Nanobody variants against a DRTGG domain-containing protein

The target is a DRTGG domain-containing protein from Bacillota: MKIKEIKEILNAEILTGEEYLDREVKYAFSSDLMSDILACVNSETILLTGLNNPQIMKAAEMVDLSAIVFVRGKRPASTIIEIAKKKNFVIMFTEETMYTASGKLYKENLEGLTIKKEVGNQ

The starting nanobody, numbered sequentially and not by an antibody scheme: EVQLLESGGGEVQPGGSLRLSCAASGFIFSSEILHWYRQAPGKQREWVSTIGIKGSTLYAESVKGRFTISRDNAKNTLYLQMSSLRAEDTAVYYCARLDREYPGALVWGQGTLVTVKP

Backbone model:
């Protein structure tokens, strides 16, 4: 699914990275937990989050994210947008809640991440 | 075969220090983001720290300022230097990496027990 399609589905505003709307993602992941983002997300995933923590961009760069959707109508801080612009990330903003945004993308056949059960050291 | 083997756990007094190691094999160590997790008895496994490919680090609030994650790519070894240990740090500590074939999954080691005496 292209990021421009996600923008239309979510009625989202592009805060930075408008030149990258043709990028494709295979998965969506929705979380407000830094630990989940670091453990679960990869470069083929769009993140939906309400987490307005300045460290979000450090985490996104570390896991090589290409796009973030900030949910619940809360615009991210300008420092987050500035860092994202330097790193060629797409940052979007939607009035939708996390559940509604996730549901709209799922209805359009964007896959979620599957967290496998832990089986130990095998 | 991918292997992660934790070591360096043991008993320590409150305020003490330990250094945990994680020996890795079966993958290109320098190309992986690496994590420490811990699990206290009767609790869910929780994230402790992460180190990126370029050496950037992130810490859980509960350990920030007391724990230091590091990596030695020449030795294929991940470290966790723990200081100012408290009773609530008692747990089995695990190293982990992201499973590149299964998005949202981690590959885990067997764990090493850290006990901070009351």
């Amino acid at each position: 699914m292209k990021i421009k399609e996600i923008k239309e589905i979510l009625n989202a505003e592009i805060l930075t990275g408008e030149e990258y709307l043709d990028r494709e993602v295979k998965y969506a992941f929705s979380s407000d937990l830094m630990s989940d983002i670091l453990a679960c997300v990869n470069s083929e995933t769009i993140l939906l989050t309400g987490l307005n923590n300045p460290q979000i961009m450090k985490a996104a760069e570390m896991v090589d994210l290409s796009a973030i959707v900030f949910v619940r109508g809360k615009r991210p801080a300008s420092t987050i947008i500035e860092i994202a612009k330097k790193k060629n990330f797409v940052i979007m903003f939607t009035e939708e809640t996390m559940y509604t945004a996730s549901g709209k993308l799922y209805k359009e056949n964007l896959e979620g991440l599957t967290i496998k059960k832990e089986v130990g050291n095998q | 075969e991918v292997q992660l083997l934790e070591s360096g756990g043991g008993e320590v007094q409150p305020g003490g220090s330990l250094r945990l190691s994680c020996a890795a094999s079966g993958f290109i160590f320098s190309s992986e983001i690496l994590h420490w997790y811990r699990q206290a008895p009767g609790k869910q496994r929780e994230w402790v720290s992460t180190i990126g490919i370029k050496g950037s680090t992130l810490y859980a609030e509960s350990v920030k300022g007391r724990f230091t994650i590091s990596r030695d790519n020449a030795k294929n070894t991940l470290y966790l230097q723990m200081s100012s240990l408290r009773a609530e740090d008692t747990a089995v500590y695990y190293c982990a990496r992201l499973d590149r074939e299964y998005p949202g999954a981690l590959v885990w080691g067997q764990g090493t027990l850290v006990t901070v005496k009351p």

Every structure and every change in binding described here is a prediction, and none has been measured.

The first mutant is S56F, in CDR2 of the binder, where the serine only grazes target K58 and M62. The result is a predicted loss, and the starting design remains the current lead. The mutant cannot be placed reliably on the target, so its contacts are unknown. Possibly this edge of the interface has no room for a phenyl ring.

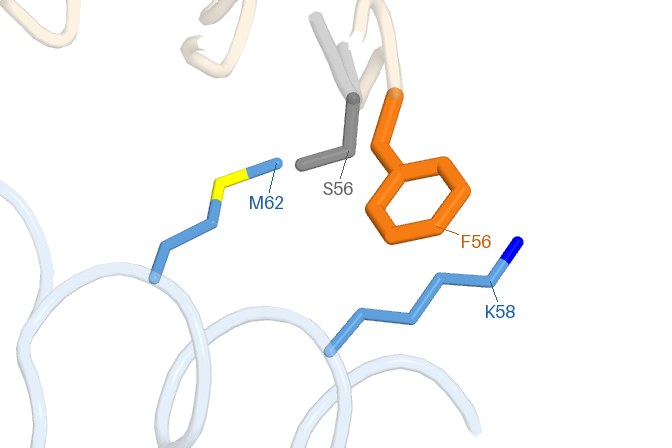
S56F beside target K58 and M62, with the old side chain in gray, the new one in orange and target residues in blue. Only one of the repeated predictions is pictured each time, with dashes for its possible hydrogen bonds; only those that persist from model to model count as bonds in the text.

L58T/P103Q changes two loops. Binder L58, in CDR2, lies against target L38, K58, A59 and M62, while P103, in CDR3, rests on target Y27. The pair is predicted to be harmful, and no dependable binding mode emerges. A small, polar threonine may cover the helical patch poorly, but the removal of the proline could also be responsible.

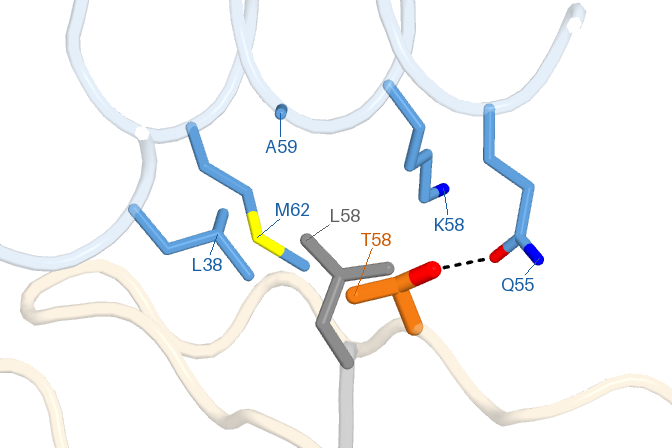
L58T with target L38, Q55, K58, A59 and M62.

L58W/P103S replaces the same leucine on the target's helices and the same proline on target Y27. Against the current lead it gives a predicted loss, again without a well-defined complex. Tryptophan is hydrophobic but may be too bulky for the space leucine fills. Its effect cannot be separated from that of the serine.

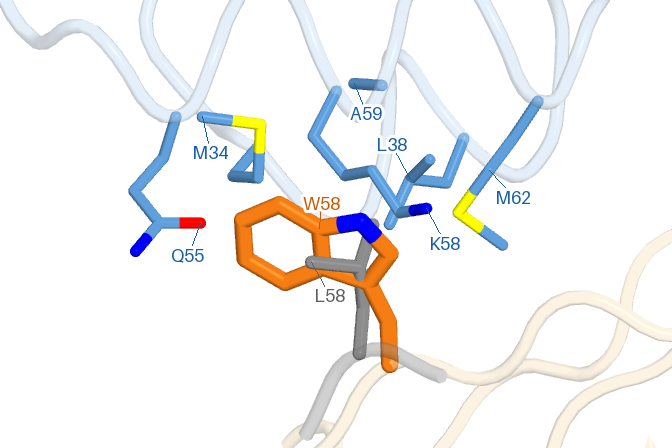
L58W with target M34, L38, Q55, K58, A59 and M62.

Y102I/A105I alters two CDR3 residues that both lean on target K116. This mutant brings a predicted gain and becomes the current lead. I105 keeps the K116 contact, I102 has no consistent partner, and binder P103 leaves target Y27. Elsewhere, binder W47 reaches target M34, and target Q55 picks up packing from binder L58 and a hydrogen bond from the backbone of binder Y59. The larger side chain at 105 may cover the lysine's aliphatic stem better, though neither substitution can be credited alone.

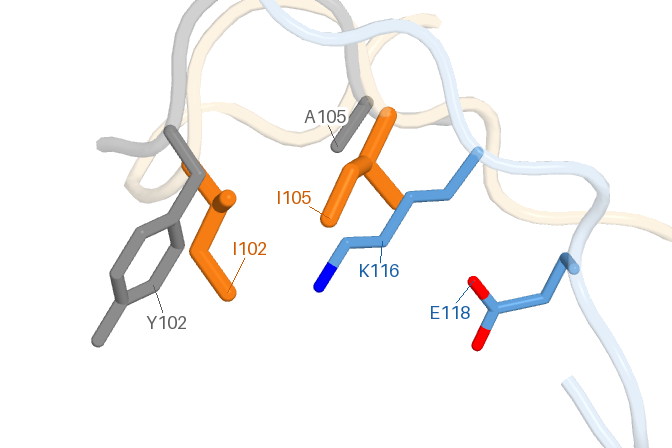
Y102I/A105I with target K116 and E118.

L58Q changes only the binder's L58, which now touches target L38, Q55, K58, A59 and M62. A large predicted loss follows, and the model finds no convincing placement for the binder. Glutamine is close to leucine in size but ends in a polar amide, which is costly to bury without hydrogen-bond partners. Taken with the threonine and tryptophan mutants, this suggests that the site needs both the greasiness and the shape of leucine.

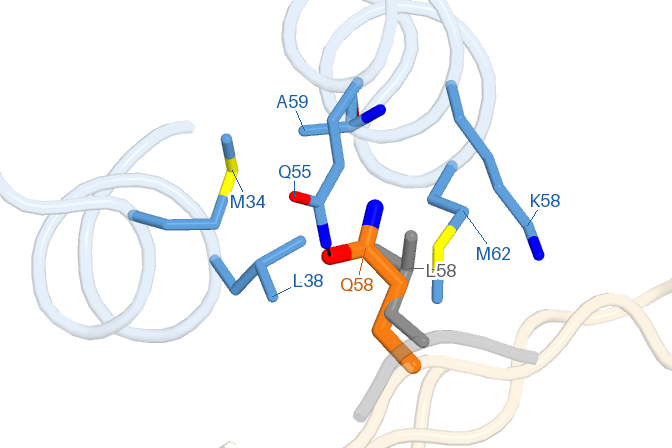
L58Q with target M34, L38, Q55, K58, A59 and M62.

I33L rearranges a CDR1 side chain that sits against target M62 and V63. It is predicted to be harmless, but offers no advantage and is not kept. L33 holds on to M62 and gives up V63, so the second contact appears dispensable when a hydrophobic residue of the same size covers the methionine.

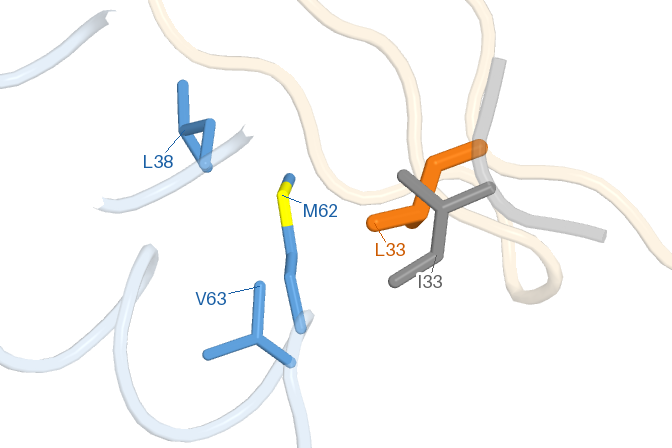
I33L with target L38, M62 and V63.

I33V takes one carbon from that same isoleucine on target M62 and V63. The substitution is predicted to be harmful, and the position of the binder becomes uncertain. Valine retains the branching of isoleucine while leucine retains its size, so the comparison suggests that reach matters more here than the branch point.

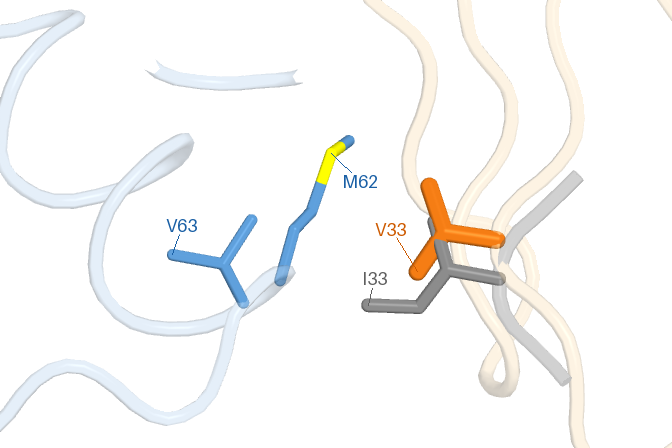
I33V with target M62 and V63.

V107N replaces a CDR3 valine that makes no lasting contact with the target. Predicted binding is essentially unchanged, and the current lead keeps its valine. The asparagine just brushes target V119, which fits a side chain that contributes little whether it is polar or hydrophobic.

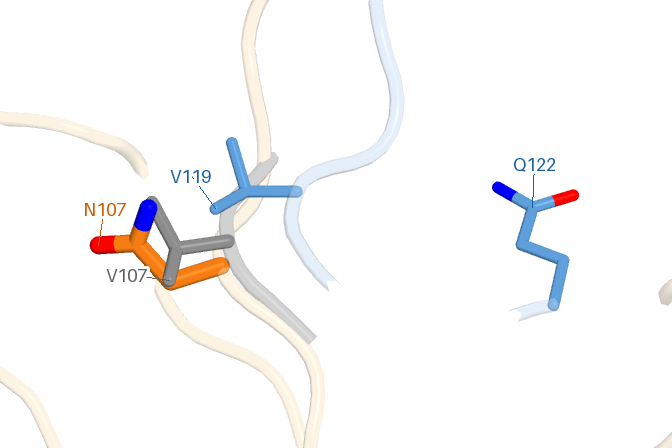
V107N with target V119 and Q122.

L106N puts the same amide one position earlier, in place of a leucine that rests on target A39. The outcome is a large predicted gain, and this mutant becomes the current lead. The binder shifts on the target. N106 lies against target K116 and E118, hydrogen-bonds to E118, and pairs its backbone with those of target K117 and V119. The backbones of binder D99 and R100 gain hydrogen bonds to target K116 and N42 respectively, and binder Y94 meets target N121.

In exchange, binder Y59 loses its bond to target Q55, and binder I105 and W108 stop packing against target K116 and E118 respectively. The likely explanation is that leucine favors the hydrophobic spot at A39, whereas asparagine suits the charged residues near the target's C-terminus and lets CDR3 pair with that strand as in a β-sheet.

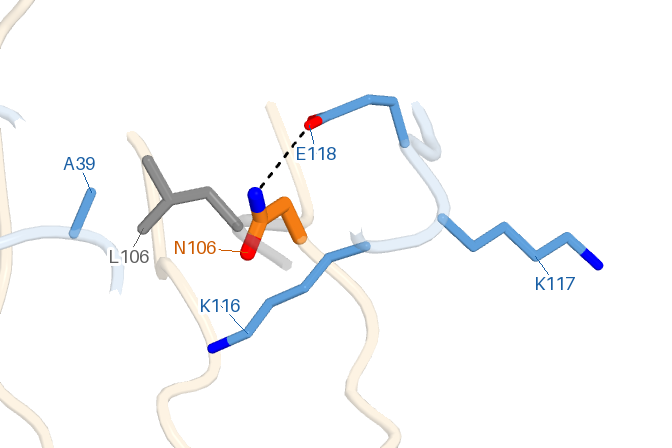
L106N with target A39, K116, K117 and E118.

I102V/G104D acts on the repositioned CDR3, where I102 now touches target Y27 and L113 and G104 shares a backbone hydrogen bond with target K117. Together the substitutions give a predicted loss. V102 has no stable contact and D104 only skims target K116 and K117, although binder R100 gains a contact with target A39. Valine may be too short, or aspartate may disturb a backbone shape that glycine adopts easily, and this mutant does not distinguish the two.

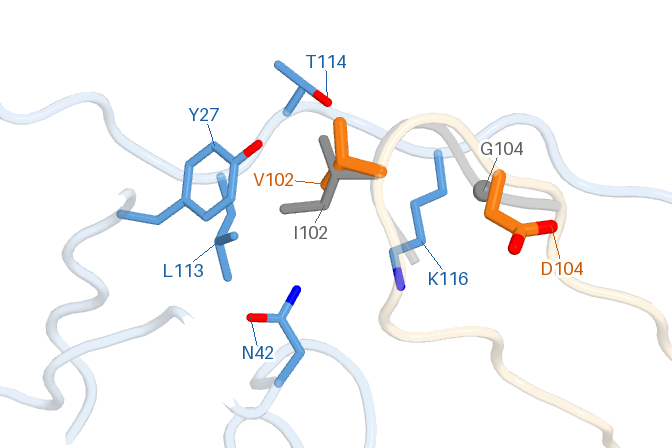
I102V/G104D with target Y27, N42, L113, T114 and K116.

R100E reverses a charge in CDR3. The arginine lies against target V63 and hydrogen-bonds to the backbone of target V41 and V63, while its own backbone bonds to target N42. The substitution is predicted to be very harmful. E100 makes only glancing contact with target N42 and K116, and binder H35 comes off target L38, though binder Y59 regains its bond to target Q55. A carboxylate cannot donate hydrogen bonds to backbone carbonyls, so the loop probably loses an anchor.

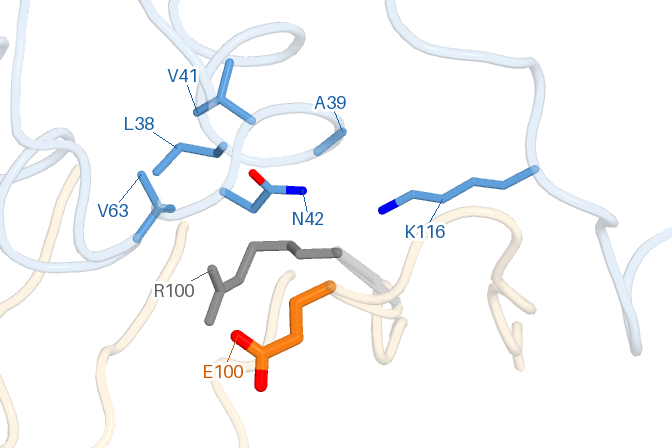
R100E with target L38, A39, V41, N42, V63 and K116.

G52S/D99E enlarges two binder residues. G52, in CDR2, is at the limit of contact with target M62, and D99, in CDR3, bonds to target K116 through its backbone. The mutant shows a predicted loss. S52 now packs against M62 and E99 preserves the backbone bond, so the contacts do not explain the result.

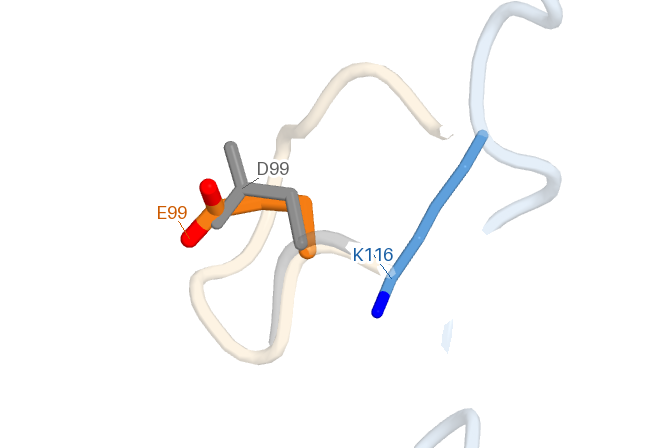
D99E with target K116.

G52K/S56G adds a long side chain at one CDR2 position and removes a short one at another. Both original residues lightly touch target M62, and S56 also grazes target K58. Here the predicted loss is large, with no trustworthy model of the complex. Lysine may crowd the target helix and glycine may loosen the loop, but either substitution could account for the damage.

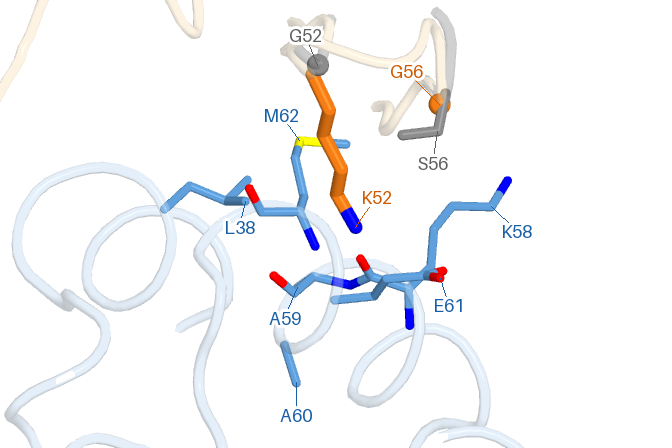
G52K/S56G laid onto the pose of the current lead, with target L38, K58, A59, A60, E61 and M62.

R100K keeps the positive charge of the arginine that engages target V41, N42 and V63. It produces a large predicted loss. K100 finds no steady partner, and the binder moves. Binder I33, H35 and Y94 lose target V63, L38 and N121 respectively, and new contacts from binder Y59, P103 and G104 to target Q55, C40 and A39 do not compensate. Charge alone therefore seems insufficient. The flat guanidinium group of arginine can bridge separate carbonyls in a way that the single amine of lysine probably cannot.

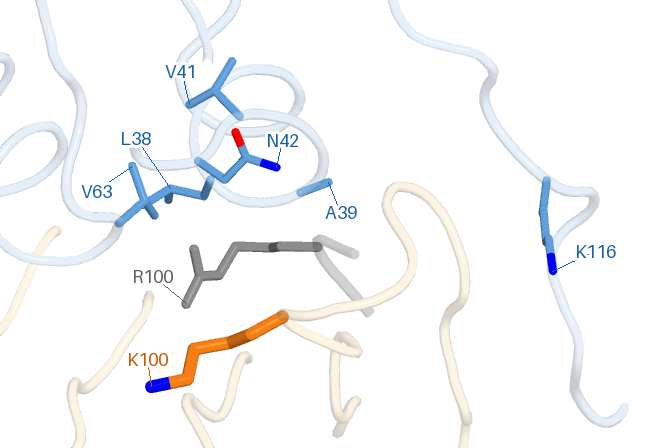
R100K with target L38, A39, V41, N42, V63 and K116.

I102R places a long, charged side chain where the binder's isoleucine meets target Y27 and L113. It is predicted to be helpful and is carried into the current lead. R102 retains Y27 but not L113, and binder R100 adds a contact with target A39. Arginine can lie favorably against an aromatic ring while keeping its tip solvated, which may be the benefit. The A39 contact also appears in I102V/G104D, so it does not guarantee a gain.

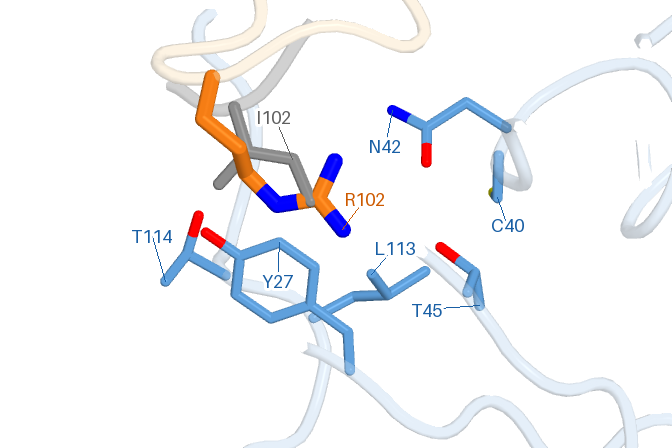
I102R with target Y27, C40, N42, T45, L113 and T114.

N106L restores the starting leucine. In the current lead, the asparagine packs against and hydrogen-bonds to target K116 and E118, and its backbone pairs with target K117 and V119. The reversion is predicted to be strongly harmful. The binder shifts, and L106 returns to target A39 with a backbone bond to E118. Binder Y94, D99 and R100 lose their contacts with target N121, K116 and A39 respectively. Binder R102 gains a salt bridge to target E118 and I105 returns to target K116, but these apparently cannot replace the strand pairing that asparagine supports.

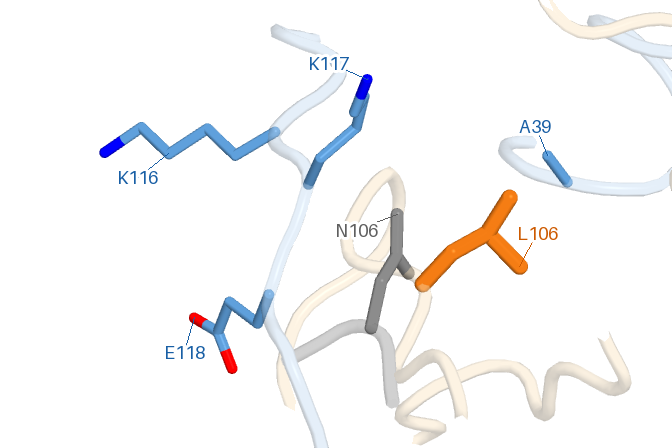
N106L with target A39, K116, K117 and E118.

L34M changes a CDR1 leucine with no regular target contact. The prediction is neutral, and the substitution is not adopted. The methionine does not engage the target either, probably because this position faces the nanobody's core, where a similar hydrophobic residue can serve.

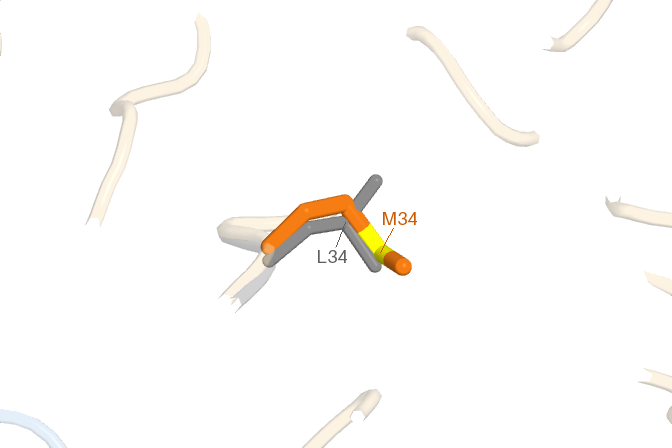
L34M in the binder, with no target residue near enough to be drawn.

R100K is now tested with arginine present at position 102. In this background, binder R100 lies against target A39, C40, V41 and V63 and keeps its hydrogen bonds to V41, N42 and V63. The result is a large predicted loss. K100 retains only the backbone bond to N42. Binder N106 lets go of target E118 and Y94 of target N121, while binder Y59 and W108 pick up target Q55 and E118. Lysine falls short in both backgrounds, which suggests that R100 also helps hold the rest of CDR3 in place.

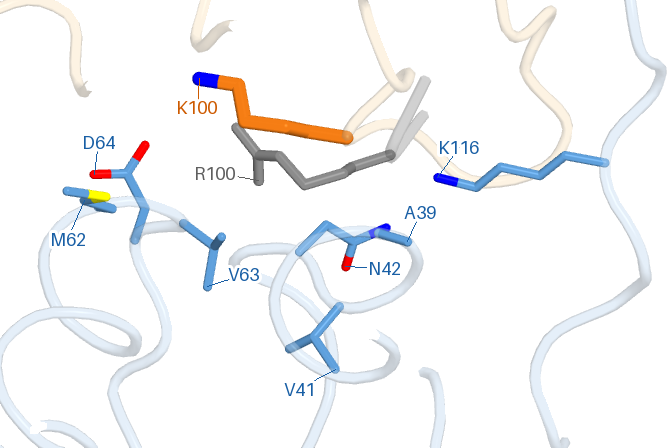
R100K with target A39, V41, N42, M62, V63, D64 and K116.

The best design of the series carries Y102R/A105I/L106N and shows a large predicted gain over the start, with a confidently modelled interface: EVQLLESGGGEVQPGGSLRLSCAASGFIFSSEILHWYRQAPGKQREWVSTIGIKGSTLYAESVKGRFTISRDNAKNTLYLQMSSLRAEDTAVYYCARLDRERPGINVWGQGTLVTVKP

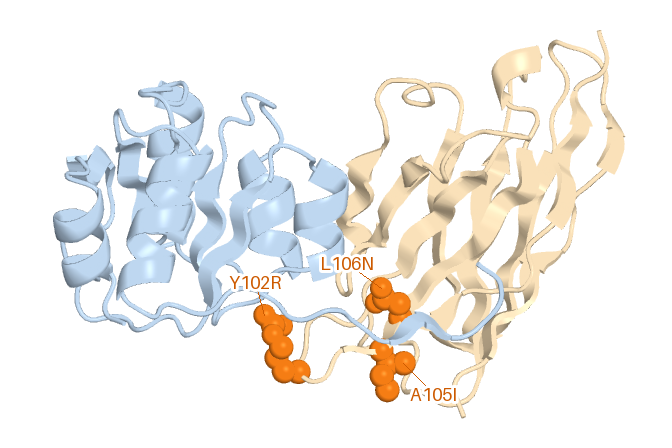
The final complex, with the target in pale blue, the binder in pale orange and the side chains that differ from the start as orange spheres.

The predictions favor a binder that covers the target's helical patch with hydrophobic side chains of the right size. Binder L58 sits among target L38, A59 and M62, with binder H35, W47 and T50 also on L38, and the backbone of binder T57 bonds to target K58. Leucine is the preferred residue at binder position 58, and position 33 accepts isoleucine or leucine against M62.

In CDR3 the predictions favor specific polar interactions. Asparagine at 106 supports backbone pairing with the target's K117 to V119 strand, flanked by binder G104 and W108. Arginine at 100 bonds to the backbone of target V41 and V63, and arginine at 102 is preferred over isoleucine beside target Y27. Binder I105 is retained, but its own contribution is never isolated.

The clearest things to avoid in the binder are glutamine at 58, lysine or glutamate at 100, and leucine at 106, followed by valine at 33 and phenylalanine at 56. Replacing G52, P103 or G104 is also suspect, although each is tested only alongside another substitution. Binder positions 34 and 107 tolerate the substitutions tried, with no predicted benefit.